# Design review: a nanobody against an Actinomycetes DNA-binding protein

Target, a DNA-binding protein from Actinomycetes, possibly a single domain of it: MTTTVIARKWHTTAEVAQMLGYGLSKTKMLVLTGEIRSIKDGRNRRILPRWVDEYVERLAREAEEQWSA

Starting binder, a 120-residue nanobody (VHH): QVQLVESGGGMVQPGGSLRLSCAASGFTIRSSDMSWVRRAPGKGPEWVSTIIGRLGSIDYADSVKGRFTISRDNAKNTLYLQMNSLKPEDTALYYCAKVHLGIDDYDGYWGQGTQVTVSS

Computed backbone of the complex, before any changes:
Amino acid sequence: MTTTVIARKWHTTAEVAQMLGYGLSKTKMLVLTGEIRSIKDGRNRRILPRWVDEYVERLAREAEEQWSA
Amino acid sequence: QVQLVESGGGMVQPGGSLRLSCAASGFTIRSSDMSWVRRAPGKGPEWVSTIIGRLGSIDYADSVKGRFTISRDNAKNTLYLQMNSLKPEDTALYYCAKVHLGIDDYDGYWGQGTQVTVSS
């Protein structure tokens, strides 16, 4: 059985926090610093799924570098 | 008018310690969301730590957890960052920030920064 799901083009900061298992304030700071890329639409931040993936990949790469020390 | 003045930076050897201060004026840090952010040479800003609101809930970036401690002295309207076990990768310009971390809207106001250099 196949269910059609409308994929959102943008994530909110709260959705990203849930995806990462982070607190909301931490996630907001990562967005505010640009560590997680975003755009502003008025007062709201919007985050592409790809930009969350880039953040996670960077963290994984950094962890892997420490393991090979 | 809001002013944030960072101090306490300097040059230290790896394994050393520094305490950064951020003197705030024009607002009360007790009821504000405050952060430390750093910028290493040739890199973008990196979040370090945040202390939230009147209750003072605290969080840290994984890279500094266990080594750095954020605190504030509400009577002196001053934010602190105690940095222990410093590493060369901690070399950066450290900014104090007054942030607004609302549900739908958030932004930040940054100080001028204080330089921390960790080298042998």
């Amino acid at each position: 059985m196949t269910t059609t799901v409308i994929a959102r083009k943008w994530h909110t900061t709260a959705e990203v926090a849930q995806m990462l298992g982070y607190g909301l304030s931490k996630t907001k700071m990562l967005v505010l610093t640009g560590e997680i890329r975003s755009i502003k639409d008025g007062r709201n931040r919007r985050i592409l799924p790809r930009w969350v993936d880039e953040y996670v990949e960077r963290l994984a790469r950094e962890a892997e570098e420490q393991w090979s020390a | 008018q809001v002013q944030l003045v960072e101090s306490g930076g300097g040059m230290v050897q790896p394994g050393g310690s520094l305490r950064l201060s951020c003197a705030a004026s024009g607002f009360t840090i007790r009821s504000s969301d405050m952060s430390w952010v750093r910028r290493a040479p040739g890199k973008g800003p990196e979040w370090v730590s945040t202390i939230i609101g009147r209750l003072g809930s605290i969080d840290y970036a994984d890279s500094v957890k266990g080594r750095f401690t954020i605190s504030r002295d509400n009577a002196k309207n001053t934010l602190y960052l105690q940095m222990n076990s410093l590493k060369p990768e901690d070399t950066a310009l450290y900014y104090c920030a007054k942030v607004h971390l609302g549900i739908d809207d958030y932004d930040g106001y940054w100080g001028q920064g204080t330089q921390v250099t960790v080298s042998s």

The structures here are predicted, and every binding outcome is computed from them rather than measured. Numbering is sequential along each chain and follows no antibody scheme.

## The site

The target presents a mostly helical surface. Its stretch from Leu24 to Thr33 mixes hydrophobic Met29, Leu30, Val31 and Leu32 with Lys26 and Lys28. Nearby lie its Thr13 and a basic patch of Lys40, Arg43 and Arg45.

In the starting binder, framework Trp47 rests against target Lys26, Met29 and Leu30, while Val37 and Pro45 meet target Thr33. CDR3 reaches from this helix to the basic patch. Each design is made from, and compared with, the best one so far, called the baseline. Substitutions always refer to the binder.

## CDR3 at the basic patch, with CDR1

The prediction for S35E+D105Y on the target is a probable impairment. In the baseline, Ser35 of CDR1 lies against target Met29, and Asp105 of CDR3 against target Arg43. The variant cannot be placed reliably. A new charge beside methionine and a lost acid beside arginine could each be costly, but their effects cannot be separated.

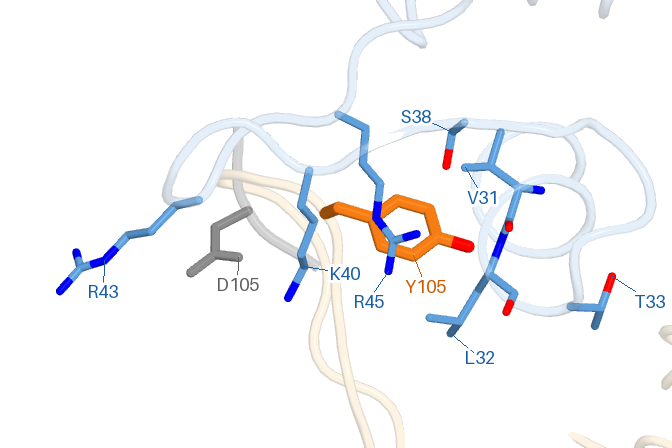
D105Y laid onto the baseline pose near target Lys40, Arg43 and Arg45, with the old side chain gray, the new one orange and target residues blue. Only one of the repeated predictions is pictured each time, with dashes for its possible hydrogen bonds; the text goes by what most predictions agree on, which may be fewer bonds.

It seems from the modelling that the Y106D variant binds about as strongly as the baseline. Tyr106 of CDR3 hydrogen-bonds to target Thr13 and also leans on Lys28, Val31 and Arg45, whereas aspartate holds no lasting contact. Binder Leu101 loses its packing too, but Asp33 gains a hydrogen bond to target Ser25 and Asp59 a salt bridge to target Lys26, which may compensate. Tyrosine stays.

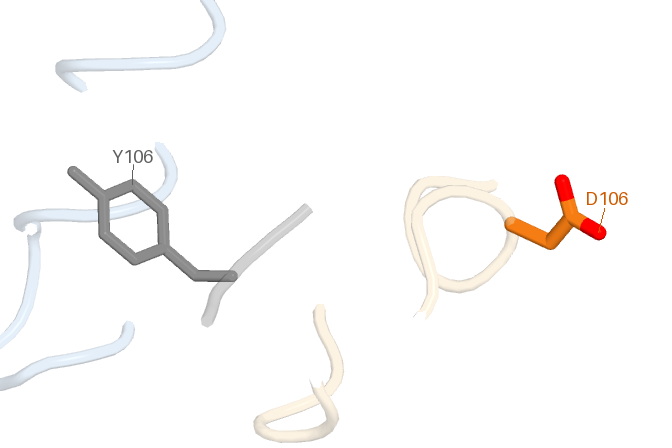
Y106D, with the old binder laid onto the new pose and no target residue close enough to draw.

In comparison to the baseline, the binder carrying D107A shows essentially no change in predicted affinity. Asp107 of CDR3 forms a salt bridge with target Lys40, while alanine only grazes target Leu32. The bridge apparently adds little here, as is common when water competes for the charges. The substitution is not kept.

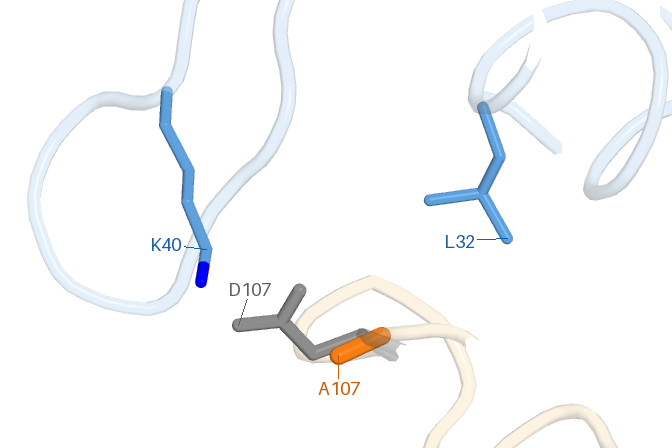
D107A with target Leu32 and Lys40.

In terms of predicted binding, D104I makes the binder inferior to the baseline. Asp104 of CDR3 only brushes target Arg43 and Asn44, yet with isoleucine no dependable binding geometry emerges. An acid may suit these polar, positively charged surroundings even without close packing.

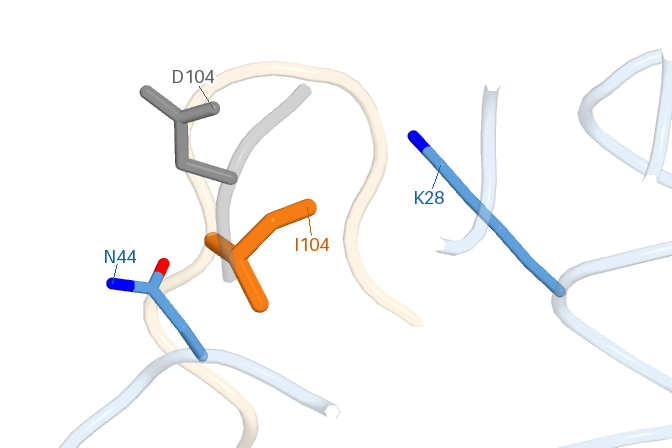
D104I laid onto the baseline pose, with target Lys28 and Asn44.

Carrying S31R+D104I, the modelled complex appears less stable than the baseline. Ser31 of CDR1 has no persistent target contact to lose, and the variant's placement is uncertain. Since D104I is unfavorable alone, it could account for the result, and the added arginine does not rescue it.

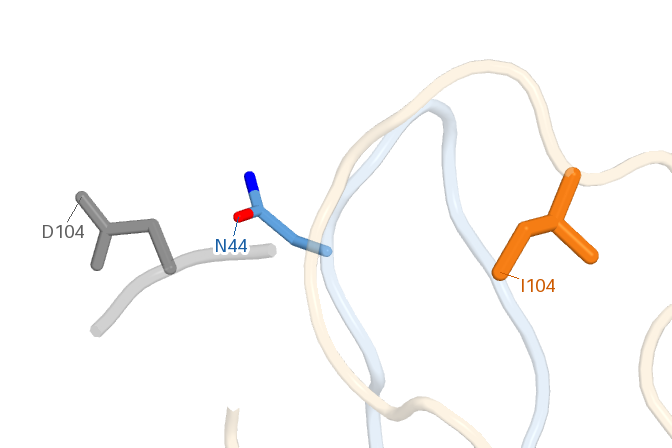
D104I from the S31R+D104I design, laid onto the baseline pose beside target Asn44.

D104K is computed to be a probable impairment. It reverses the charge next to target Arg43 and Asn44, and leaves no trustworthy pose to inspect. Repulsion is plausible, but uncharged isoleucine also fares poorly, so losing aspartate is the simpler shared explanation.

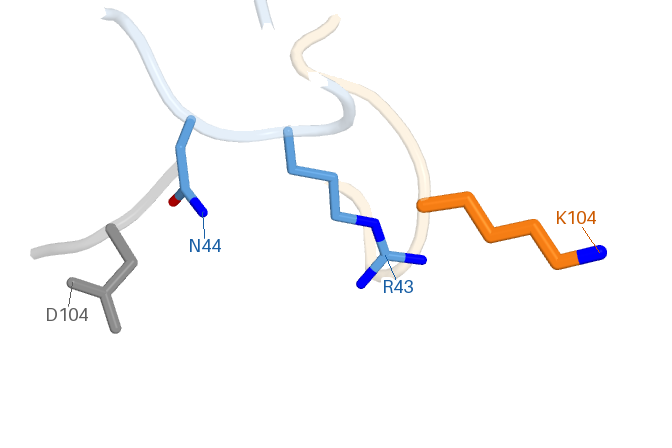
D104K laid onto the baseline pose, with target Arg43 and Asn44.

The L101Y+D104L variant seems, in prediction, to bind less strongly than the baseline. Leu101 of CDR3 sits against target Lys28 and Met29, with a backbone hydrogen bond to Lys28. The new contacts are unresolved. Because binder Asp104 is replaced again, this design says little about tyrosine at 101, and the starting sequence remains the baseline.

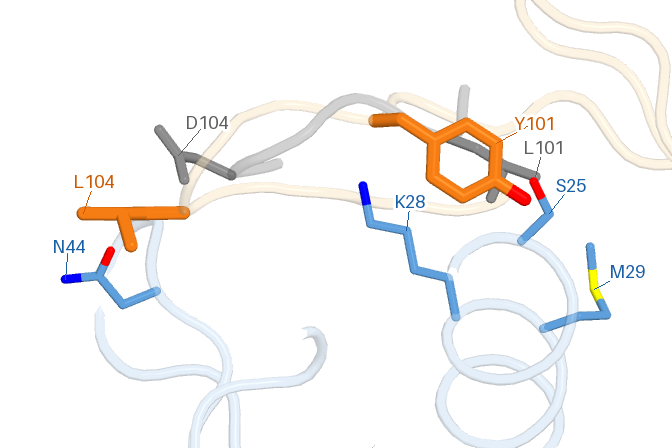
L101Y+D104L with target Ser25, Lys28, Met29 and Asn44.

## CDR3 and CDR2 along the Met29 helix

Compared with the baseline, the binder carrying A97V shows a gain in predicted affinity. Ala97, at the base of CDR3, makes no sustained contact, whereas valine reaches target Met29. Its extra methyl groups probably fill space beside that flexible, hydrophobic side chain.

The interface also adjusts: binder Asp33 gains a hydrogen bond to target Ser25, and binder Asp59 a salt bridge to target Lys26. Binder Leu101 stops packing against target Lys28 and Met29, as does binder Glu46 against target Glu35. A97V is carried forward.

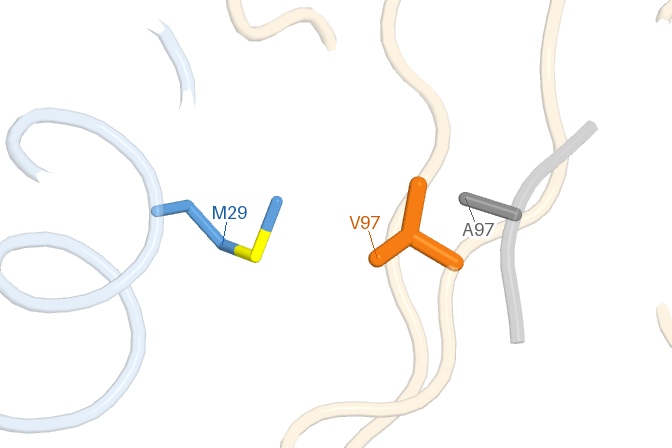
A97V with target Met29.

For modelled binding, H100N presumably makes the binder superior to the new baseline. His100 of CDR3 has no regular target partner, and asparagine only skims target Lys28. Neighboring Val99 moves from target Met29 to Leu32, while binder Asp33 loses its packing and Asp59 its salt bridge. The smaller polar residue may let the loop settle more favorably, though its own contact explains little. H100N joins A97V in the baseline.

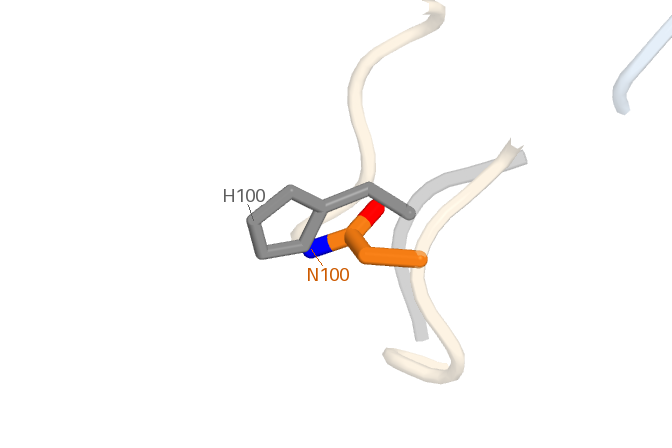
H100N, with no target residue near enough to draw.

With I52Y, the predicted complex appears as stable as the baseline. Ile52 of CDR2 touches target Ser25; tyrosine keeps that contact, extends to Gly23 and hydrogen-bonds to the Lys26 backbone. Binder Asp59 also regains its salt bridge. However, binder Val99, Ile103 and Asp105 lose packing against target Leu24, Leu32 or Arg43, so gains around CDR2 seem offset in CDR3. Isoleucine stays.

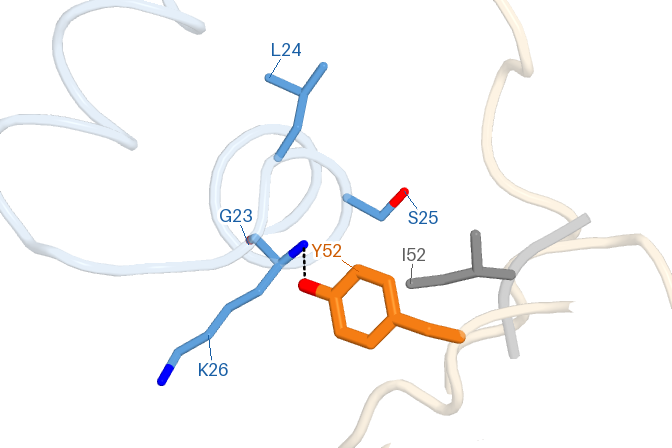
I52Y with target Gly23, Leu24, Ser25 and Lys26.

## CDR3 around Thr13 and Arg45, with positions facing the helix

S35I+D104S is a probable impairment, and the predicted loss is large. In this baseline, binder Ser35 meets target Met29, while Asp104 lies lightly against target Thr12 to Ala14 and Arg43 to Arg45. The variant finds no convincing pose. Isoleucine could crowd the methionine and serine lacks the acid's charge, but neither can be singled out.

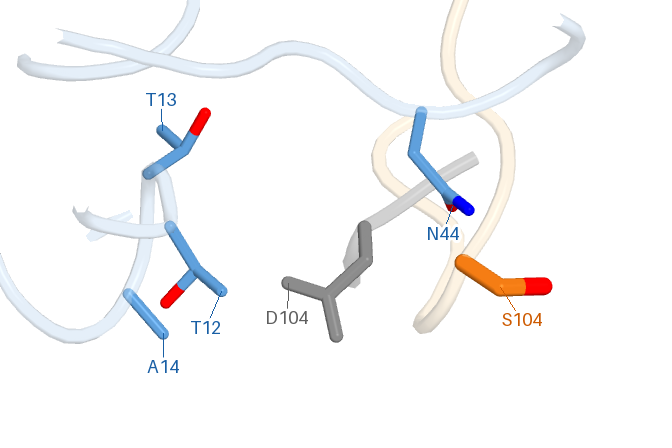
D104S laid onto the baseline pose, with target Thr12, Thr13, Ala14 and Asn44.

It seems that the D107E variant, as modelled, binds about as strongly as the baseline. Binder Asp107 now forms salt bridges with target Lys40 and Arg45, and glutamate preserves them. These long, flexible partners presumably accommodate the extra methylene. Aspartate is retained.

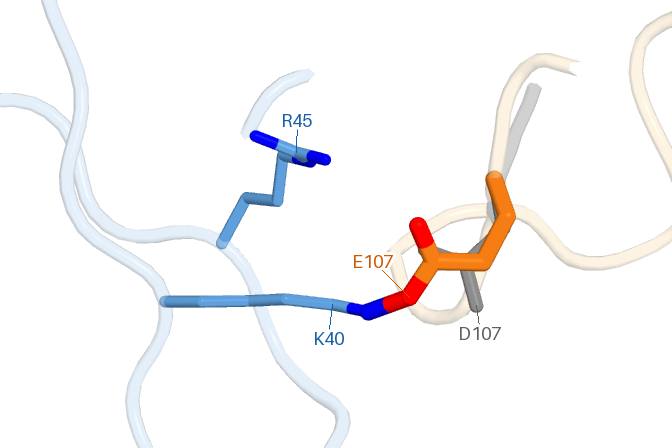
D107E with target Lys40 and Arg45.

Relative to the baseline, the binder carrying Y106T shows a loss of computed affinity. Here tyrosine hydrogen-bonds to target Thr13 and spans Thr13, Lys28, Leu32 and Arg45. Threonine still touches Thr13 and Arg45 and hydrogen-bonds to the latter, but misses Lys28 and Leu32. Binder Ile52, Val99 and Ile103 also lose packing. The new bond and gains at binder Asp33 and Asp59 apparently cannot replace the ring's reach.

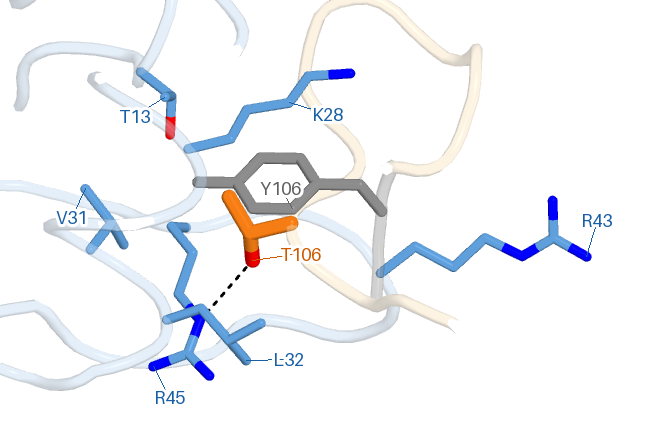
Y106T with target Thr13, Lys28, Leu32 and Arg45.

In expected binding, Y106V leaves the binder inferior to the baseline. Valine keeps the other side of tyrosine's footprint, target Lys28 and Leu32, and gives up Thr13 and Arg45. Binder Ile52 and Ile103 again lose contact, and Val99 returns to target Met29. Together with threonine, this suggests that a short side chain cannot cover the whole patch.

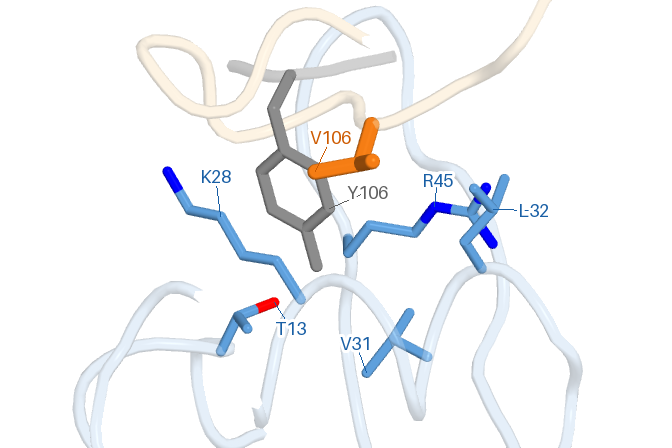
Y106V with target Thr13, Lys28, Val31, Leu32 and Arg45.

Carrying D104A, the computed complex appears far less stable than the baseline. Alanine sits against target Arg43 and Asn44 but lacks aspartate's wider spread of light contacts. Binder Ile103 leaves target Leu24 and Val99 shifts to target Met29, although Leu101 regains target Lys28. This substitution isolates position 104 and supports the inference that its carboxylate matters more than close packing.

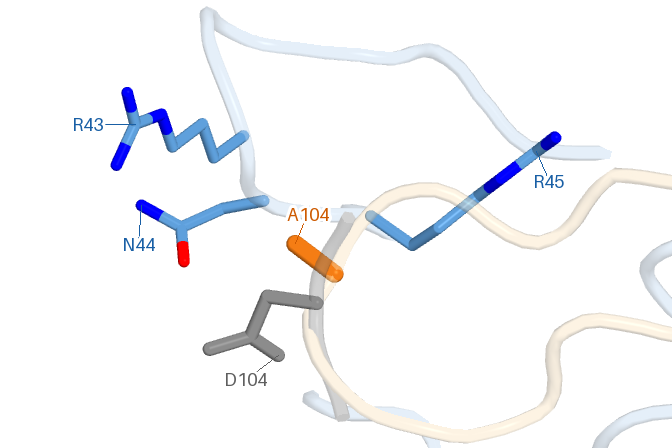
D104A, with the old binder laid onto the new pose near target Arg43, Asn44 and Arg45.

For N100Y, the prediction is a probable impairment of large size. Asparagine's faint contact with target Lys28 disappears, and tyrosine finds no stable partner. Binder Val99 loses target Leu32, and Asp107 loses its bridge to target Arg45. Histidine and tyrosine both trail asparagine, so a ring here may disturb the shape of CDR3.

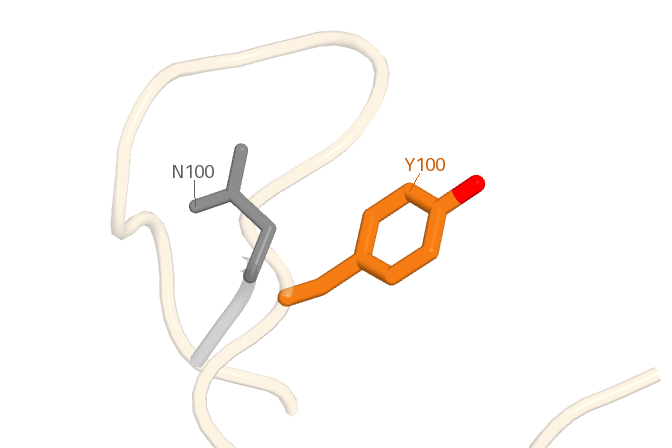
N100Y, with no target residue within drawing distance.

The T50W+D107V variant seems to bind far less strongly than the baseline in the predictions. Thr50 of CDR2 just reaches target Ser25 and Met29, and binder Asp107 pairs with target Lys40 and Arg45. The variant has no well-defined placement. Tryptophan may be too bulky, and valine cannot form salt bridges. The tolerance of D107A casts suspicion on tryptophan, but it comes from a different baseline and does not settle the matter.

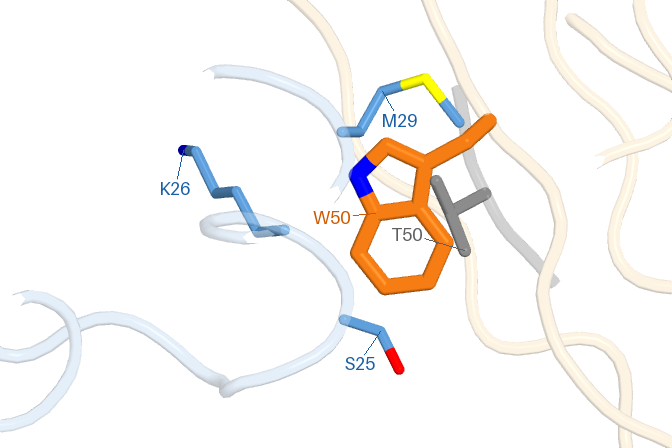
T50W with target Ser25, Lys26 and Met29.

## The CDR1 edge and position 106

In comparison to the baseline, the binder carrying R30S+S32Y shows a gain in modelled affinity. Neither CDR1 position holds a consistent target contact before or after, so the contacts do not explain the result. An indirect effect on loop shape or charge is possible, and neither substitution can take the credit alone. Both enter the baseline.

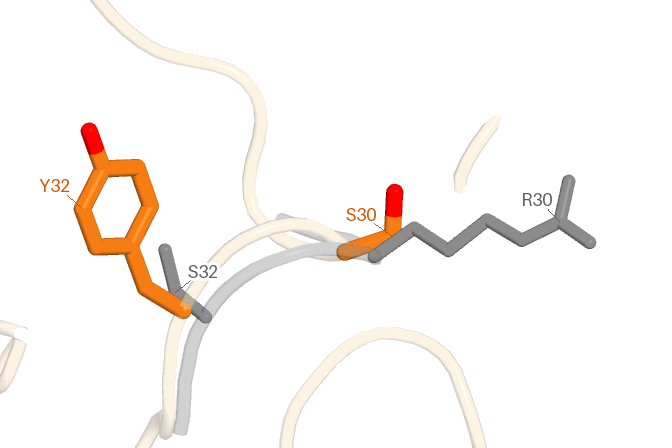
R30S+S32Y, with no target residue close enough to show.

In terms of predicted binding, Y106D makes the binder far inferior to this baseline. Tyrosine's hydrogen bond to target Thr13 and its packing across Thr13, Lys28, Val31, Leu32 and Arg45 give way to a salt bridge with target Arg43. Binder Ile52, Val99 and Ile103 lose target Ser25, Leu32 and Leu24, respectively, while Asp33 and Val99 pick up target Ser25 and Asp59 pairs with target Lys26.

The same substitution is a wash in the starting binder. Its cost may depend on the surrounding packing, which differs between the two baselines, so tolerance in one background need not transfer to another.

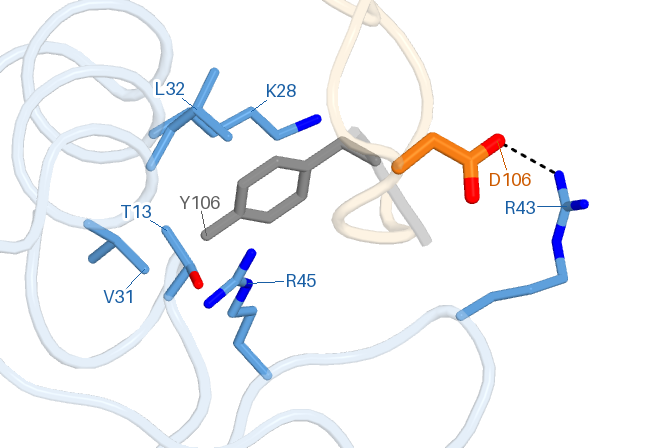
Y106D with target Thr13, Lys28, Val31, Leu32, Arg43 and Arg45.

## The whole interface

The best design overall carries R30S+S32Y+A97V+H100N: QVQLVESGGGMVQPGGSLRLSCAASGFTISSYDMSWVRRAPGKGPEWVSTIIGRLGSIDYADSVKGRFTISRDNAKNTLYLQMNSLKPEDTALYYCVKVNLGIDDYDGYWGQGTQVTVSS

It ranks far above the starting binder, and its interface is predicted with moderate confidence.

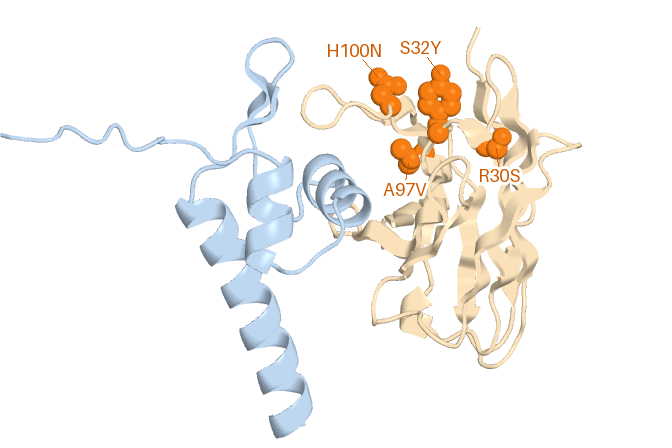
The final complex, with the target pale blue, the binder pale orange and the side chains of R30S+S32Y+A97V+H100N as orange spheres.

Along the target helix, the predictions favor hydrophobic coverage, notably valine at binder position 97 against target Met29. In the final model, binder Val99 meets target Leu32, Ile103 meets target Leu24, and framework Trp47, Val37 and Pro45 keep their starting contacts. Binder Asp33 hydrogen-bonds to target Ser25, and Gly102 makes a backbone hydrogen bond to target Lys28. Apart from 97, these positions are untested by substitution.

Toward the basic patch, they favor tyrosine at binder position 106, which reaches from target Thr13 and Arg45 to the helix, and aspartate at 104, despite its modest contacts. Binder position 107 is more permissive, accepting glutamate and, in the starting background, alanine. Asparagine at 100 and the CDR1 pair Ser30 and Tyr32 are preferred with little or no direct contact.

The predictions argue against replacing binder Asp104, shortening Tyr106 in the final background, or placing a ring at 100. Larger residues at binder positions 35, 50, 101 and 105 also deserve caution, although each appears only in a paired design and its individual cost is unknown.